# Mutational analysis of a minibinder against a Photobacterium four helix bundle protein

A tryptophan, the only one in the target sequence, marks one edge of the site examined here on a four helix bundle protein from Photobacterium. From it the site extends across neighbouring helices that mix nonpolar, small polar and charged side chains.

Target sequence: MQFQKLEVWKRSFNLTKQITLDVQNCKDFSFKDQISRSALSIPSNIAEGEERETNAEAARFLYIAKGSCGELYTQILLGKEIGYINSAKADTYLKEALSISRMLAGLIKYRKGNVR

The starting design is a 64-residue minibinder that meets this surface with two helices.

Starting sequence: NEKKKKELIKTILIAIRTKKDAAIMMDFLKDSNDDDDKEVFKILVKLYKKYKKKYKKAVKELLS

Here is the predicted structure of the unmutated complex.
């Protein structure tokens, strides 16, 4: 699939794997569920956007992915503060989430303003 | 009533999306020999089943 070659998809897919493994033993089921769903949403929406026929629809899905990235960032920060996520790993995840968000912003701009 | 119906619809939509998201990632992981990938796959199967159950319950309640 074409989206598998996108760096932002690859990085979001890998981040999702890391988060899933790191929170698997968390006893706070609500936190575990919420952070897992936010992480999963990022690569899924990137892939869905790449399947769309128009740049406008593609950008819409990339905006959804970027929103999920913001949710994930907040959840990682909370997890760090309350001790659900190891502090050093959380700092790595926070940097990665920011990088993915910036890549999504660039891709959205490309999709919306390509002819500008 | 209307508030309850809106919450059931939200639950259904979340369940549809979560099942889809989990299934997509499971498909990419299903043939991996990496131990971490196998563990992630098992976790995602549980998440998928959880939201399948939530979907069925919410649909039943909405239609009752």
């Amino acid at each position: 699939m074409q989206f598998q070659k996108l760096e932002v998809w690859k990085r979001s897919f890998n981040l999702t794997k890391q988060i899933t493994l790191d929170v698997q033993n968390c006893k706070d089921f609500s936190f575990k569920d919420q952070i897992s769903r936010s992480a999963l949403s990022i690569p899924s929406n990137i892939a869905e956007g790449e399947e769309r026929e128009t740049n406008a629809e593609a950008a819409r899905f990339l905006y959804i992915a970027k929103g999920s990235c913001g949710e994930l960032y907040t959840q990682i920060l909370l997890g760090k503060e309350i001790g659900y996520i190891n502090s050093a790993k959380a700092d790595t995840y926070l940097k990665e989430a920011l990088s993915i968000s910036r890549m999504l912003a660039g891709l959205i701009k490309y999709r919306k303003g390509n002819v500008r | 009533n209307e508030k309850k119906k809106k919450e059931l619809i939200k639950t259904i939509l979340i369940a549809i999306r979560t099942k889809k998201d989990a299934a997509i990632m499971m498909d990419f992981l299903k043939d991996s020999n990496d131990d971490d990938d196998k563990e992630v796959f098992k976790i995602l199967v549980k998440l998928y089943k959880k939201y399948k159950k939530k979907y069925k319950k919410a649909v039943k309640e909405l239609l009752s």

All structures and binding outcomes described here come from computation, and none has been measured. Each mutant is made from, and compared with, the best design so far, called the incumbent. Mutations always refer to the binder.

## 1. L29I and D37E

Binder Leu29, in helix 1, rests against target Phe13, while binder Asp37, in helix 2, forms a salt bridge with target Lys17. Changing both brings a large predicted loss, and the mutant cannot be placed reliably on the target. Although each mutation conserves chemical character, altered branching or added length may spoil the fit. Their effects cannot be separated.

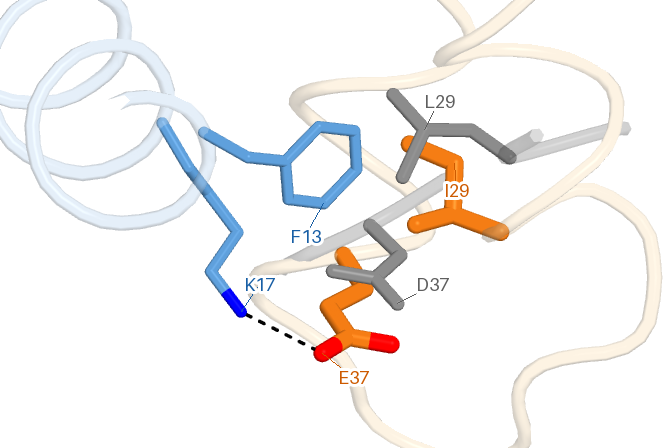
L29I and D37E beside target Phe13 and Lys17, with old side chains in gray, new ones in orange and target residues in blue. In every panel, a dashed line is a polar contact in that particular model; the text counts only contacts that most of the models share.

## 2. F28W

Phe28, in binder helix 1, touches target Phe3, Gln4, Trp9 and Phe13. With tryptophan here the modelled interaction gets stronger, and this mutant becomes the incumbent. The new ring gives up target Gln4, keeps the aromatic partners and reaches Pro43 and Ala47. The larger indole probably helps by spanning both target helices.

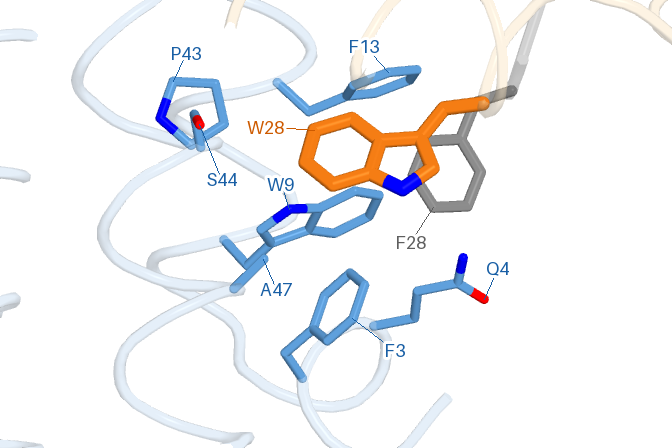
F28W among target Phe3, Trp9, Phe13, Pro43 and Ala47.

## 3. D21A and W28F

In binder helix 1, Asp21 hydrogen-bonds to target Ser44, and Trp28 links the target's aromatic patch to Pro43 and Ala47. The double mutation gives a predicted loss. Binder Ala21 touches target Leu40 but lacks the hydrogen bond, and the restored phenylalanine reaches only target Trp9 and Phe13. Undoing F28W could explain the result, so the cost of D21A remains uncertain.

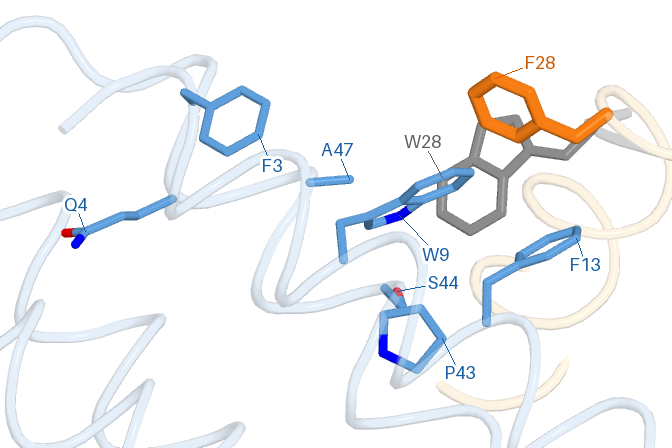
W28F with target Phe3, Trp9, Phe13, Pro43 and Ala47.

## 4. A22F

Ala22, in binder helix 1, only grazes target Leu40. Phenylalanine makes the modelled interaction much weaker, and no dependable bound arrangement emerges. There is probably too little room for a ring, a reminder that sparse contact need not signal a cavity waiting to be filled.

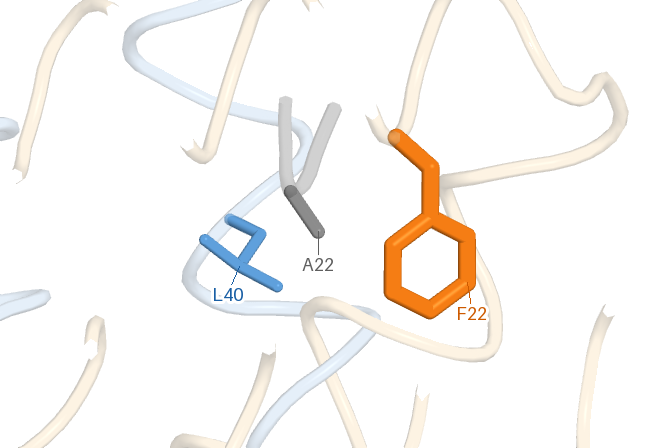
A22F near target Leu40, with the mutant laid onto the incumbent's pose.

## 5. L44R

Binder Leu44, in helix 2, makes a nonpolar contact with target Leu40. The predicted loss with arginine is large, leaving the binder's position unresolved. A likely cause is the introduction of a long, charged side chain into a hydrophobic region, where it would shed water without compensation.

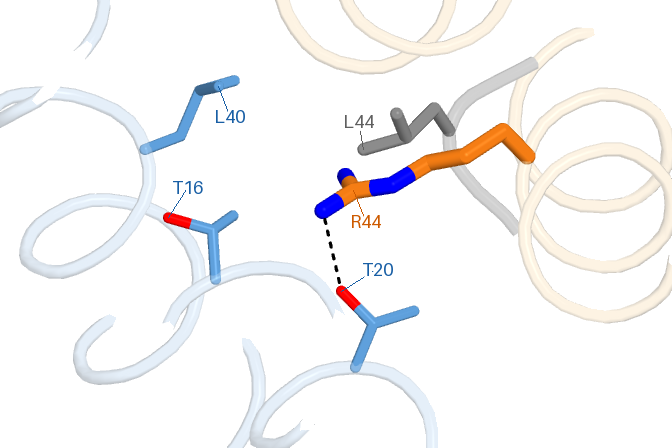
L44R with target Thr16, Thr20 and Leu40.

## 6. D21G

Binder Asp21 lies against target Ser44 and hydrogen-bonds to it. Glycine weakens the modelled interaction sharply, and the complex has no trustworthy geometry. Alanine also removes this bond, yet costs less even when paired with W28F. The flexibility of glycine may therefore add a penalty by destabilizing helix 1.

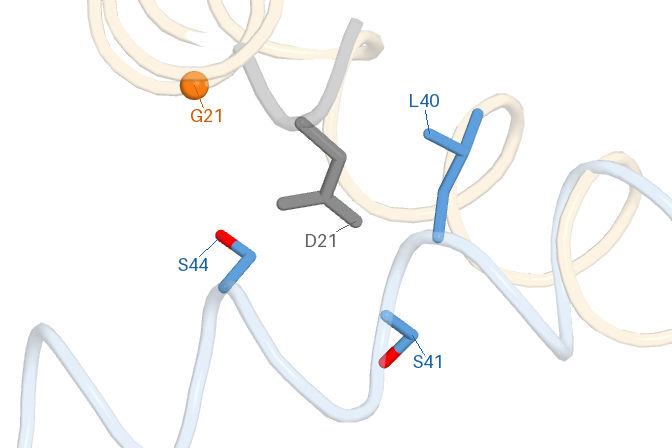
D21G superimposed on the incumbent's pose, near target Leu40, Ser41 and Ser44.

## 7. V40M

From binder helix 2, Val40 nestles against target Lys17, Thr20 and Leu21. Methionine produces a large predicted loss. It retains target Lys17 and Thr20 but loses Leu21, while binder Ile14 and Met25 part from target Arg37 and Lys17, respectively. These wider changes suggest that the longer side chain disturbs the seating of the whole binder.

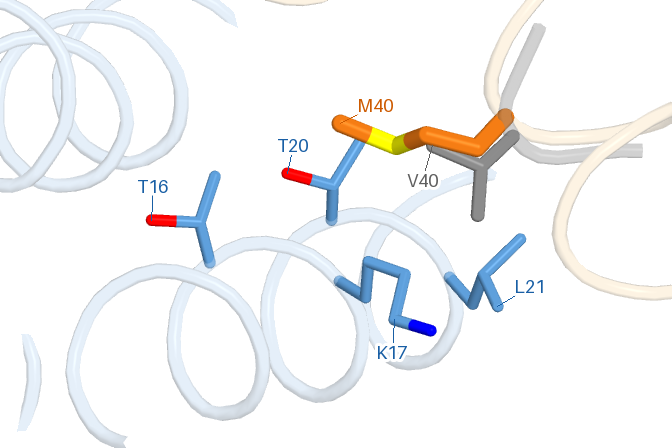
V40M against target Thr16, Lys17, Thr20 and Leu21.

## 8. Y51K

Tyr51, in binder helix 2, leans on target Asp33 and Arg37 and hydrogen-bonds to both. With lysine, the modelled interaction becomes far weaker, and new contacts cannot be assigned with confidence. Lysine could in principle pair with the aspartate, but its positive charge may be unwelcome beside the arginine, whereas neutral tyrosine suits both.

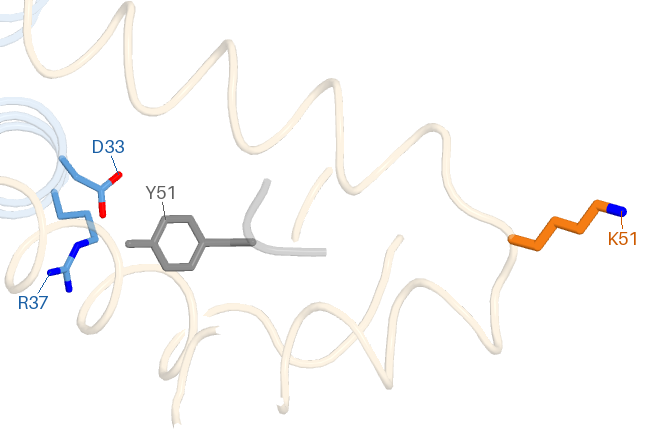
Y51K overlaid on the incumbent's pose, beside target Asp33 and Arg37.

## 9. V40P

Proline replaces binder Val40, the residue seated on target Lys17, Thr20 and Leu21. A large predicted loss follows, with no well-defined complex. Proline lacks the backbone amide hydrogen that a helix uses for internal bonding, so it probably distorts helix 2 just where it meets the target.

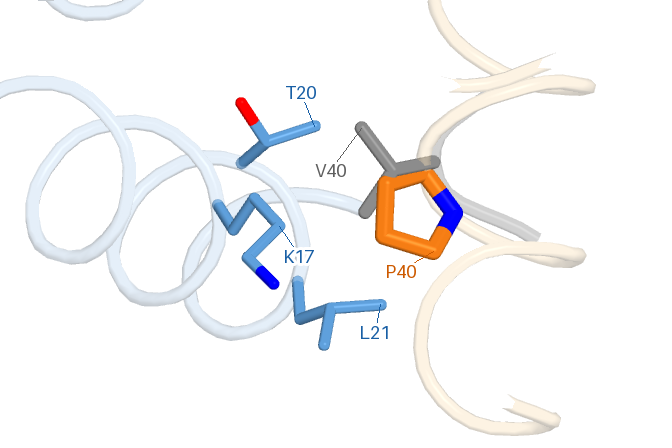
V40P with target Lys17, Thr20 and Leu21.

## 10. K50P

Binder Lys50, further along helix 2, forms a salt bridge with target Asp33. The modelled interaction gets weaker on mutation to proline, which makes no lasting contact with the target. Both the missing charge pair and strain in the helix are plausible causes, and this mutant does not distinguish them.

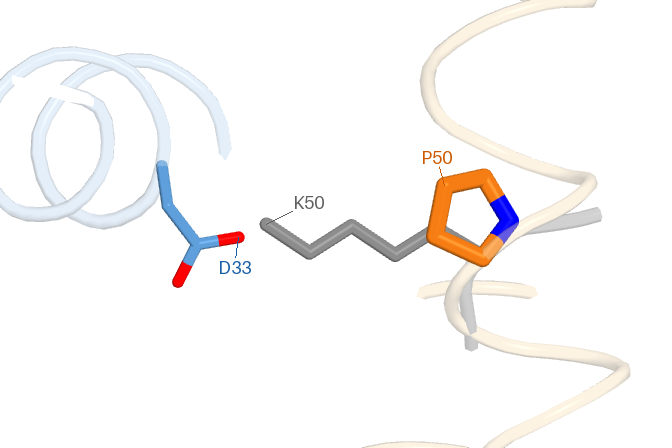
K50P near target Asp33.

## 11. M25Y

Met25, in binder helix 1, lies among target Phe13, Thr16, Lys17 and Leu40. Tyrosine causes a large predicted loss, and the mutant finds no convincing placement. Flexible methionine can presumably follow the groove between the target helices in a way that a rigid ring with a polar tip cannot.

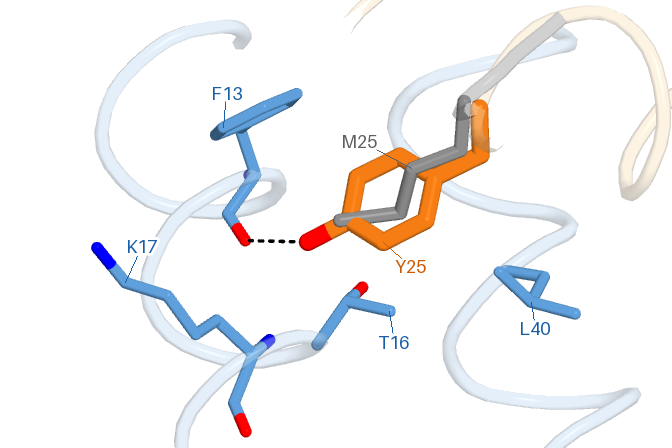
M25Y among target Phe13, Thr16, Lys17 and Leu40.

## 12. I24K

Binder Ile24, in helix 1, makes only marginal contact with target Ser44. Lysine yields a predicted gain and joins Trp28 in the new incumbent. It lies along target Ser44 and forms a salt bridge with target Glu48. The benefit probably comes from matching a polar, acidic patch with a side chain of suitable reach and opposite charge.

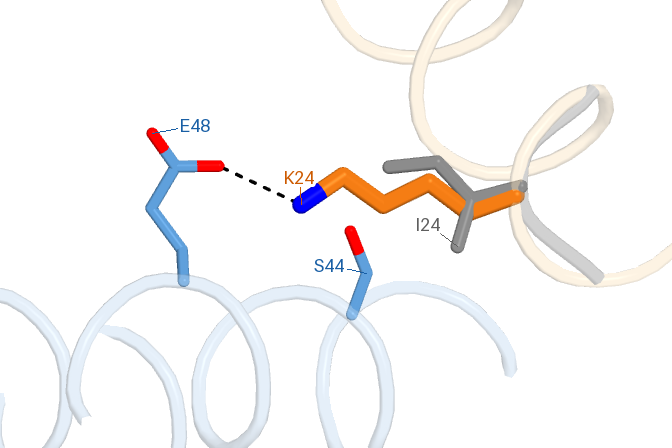
I24K beside target Ser44 and Glu48.

## 13. L13N and L47F

Leu13, in binder helix 1, has no persistent target contact, and Leu47, in helix 2, merely brushes target Asp33 and Leu40. Together the mutations strengthen the modelled interaction, and both are carried forward. Binder Asn13 remains unengaged, whereas Phe47 covers target Asp33, Ser36, Arg37 and Leu40. The broad ring is the likelier source of the gain, although neither mutation is tested alone.

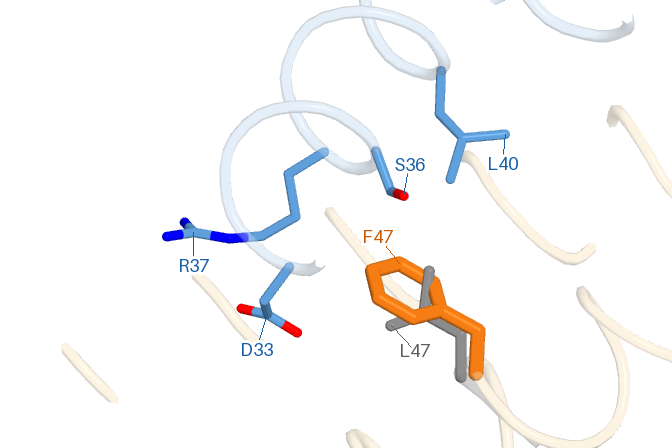
L47F with target Asp33, Ser36, Arg37 and Leu40.

## 14. D36E and Y51Q

In binder helix 2, Asp36 touches target Leu21, and Tyr51 hydrogen-bonds to target Asp33 and Arg37. The modelled interaction is essentially unchanged, so the incumbent stays. Binder Glu36 still touches target Leu21, now joined by binder Ile43. The glutamine keeps the bond to target Asp33, but both it and binder Phe47 lack contact with Arg37. These shifts may offset one another, and a neutral polar residue seems more acceptable at position 51 than lysine.

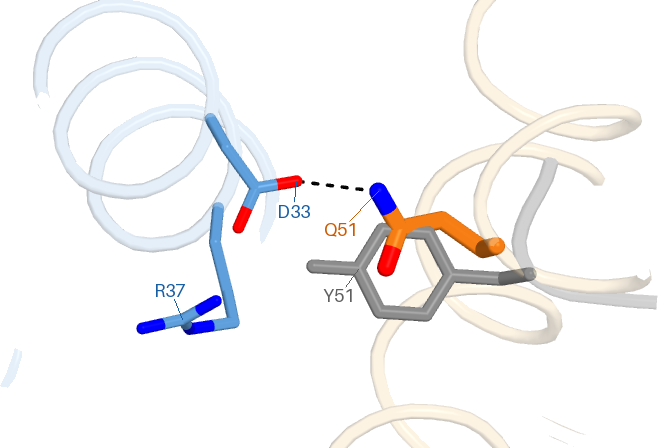
Y51Q beside target Asp33 and Arg37.

## 15. W28Y

In the incumbent, Trp28 contacts target Trp9, Phe13, Pro43 and Ala47. Substituting tyrosine leads to a predicted loss. The smaller ring meets target Phe3, Trp9 and Phe13 but, like phenylalanine, misses Pro43 and Ala47. This supports the inference that the value of tryptophan lies in bridging the two helices.

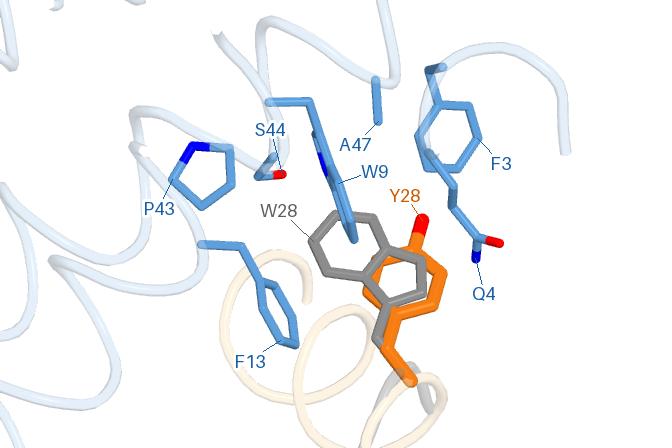
W28Y among target Phe3, Trp9, Phe13, Pro43 and Ala47.

## 16. D27G and K52D

Neither Asp27 in binder helix 1 nor Lys52 in helix 2 consistently touches the target. The mutant shows no appreciable predicted gain or loss and is not retained. Both replacements also stay clear of the target, which may explain why a glycine and a charge reversal are tolerated together.

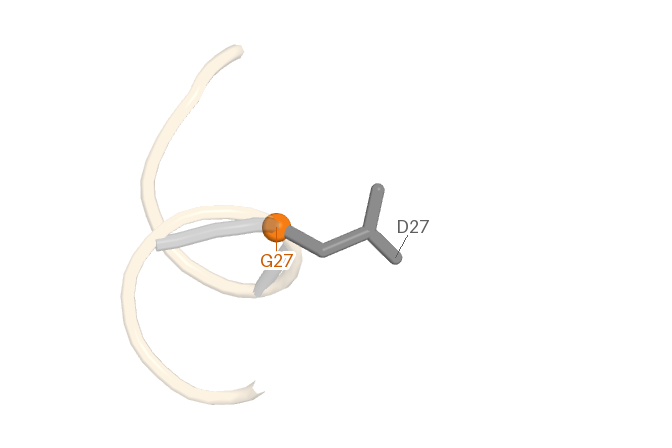
D27G, with no target residue close enough to be drawn.

## 17. V40I and F47N

Binder Val40 sits on target Lys17, Thr20 and Leu21, and binder Phe47 on target Asp33, Ser36, Arg37 and Leu40. With both replaced, the modelled interaction gets weaker. Isoleucine preserves the valine's contacts, but asparagine holds none steadily, and binder Tyr51 no longer rests against target Arg37. Removal of the ring is the more likely cause, though a cost from isoleucine cannot be excluded.

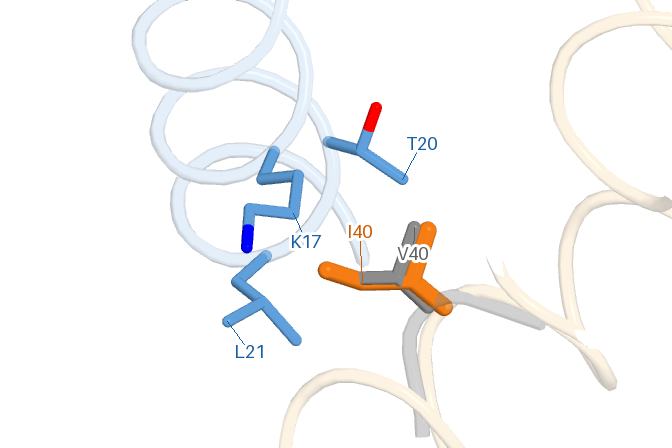
V40I against target Lys17, Thr20 and Leu21.

## The resulting design and what the target favors

The best design is mutant 13, which carries L13N, I24K, F28W and L47F. It shows a large predicted gain over the starting design, and its interface is modelled with confidence.

Final sequence: NEKKKKELIKTINIAIRTKKDAAKMMDWLKDSNDDDDKEVFKILVKFYKKYKKKYKKAVKELLS

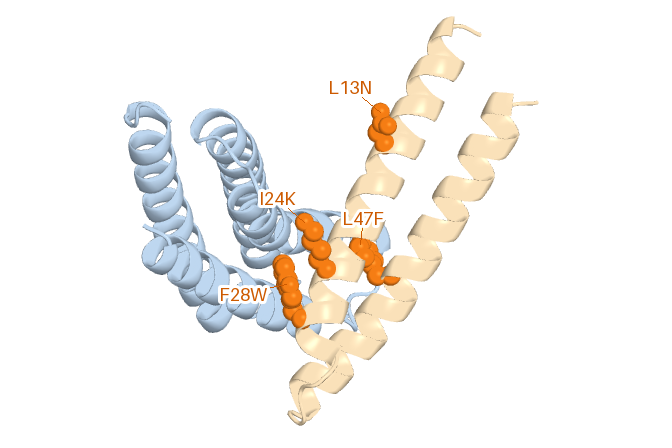
The whole final complex, with the target in pale blue, the binder in pale orange and side chains that differ from the start as orange spheres.

On binder helix 1, the predictions favor tryptophan at 28, reaching from target Trp9 and Phe13 to Pro43 and Ala47, and lysine at 24, pairing with target Glu48. They also favor keeping flexible methionine at 25, small alanine at 22 and an aspartate at 21 that hydrogen-bonds to target Ser44.

On helix 2, they favor compact valine at 40, nonpolar leucine at 44 and, on the evidence of paired mutations, phenylalanine at 47. Near target Asp33 and Arg37, the preferred residues are lysine at 50 and a neutral hydrogen-bonding side chain at 51, either tyrosine or possibly glutamine.

The predictions argue against bulky rings at binder positions 22 and 25, smaller rings at 28, methionine at 40, positive charge at 44 or 51, and the combination of L29I with D37E. Glycine or proline is likewise disfavored wherever it is tried at a position that contacts the target.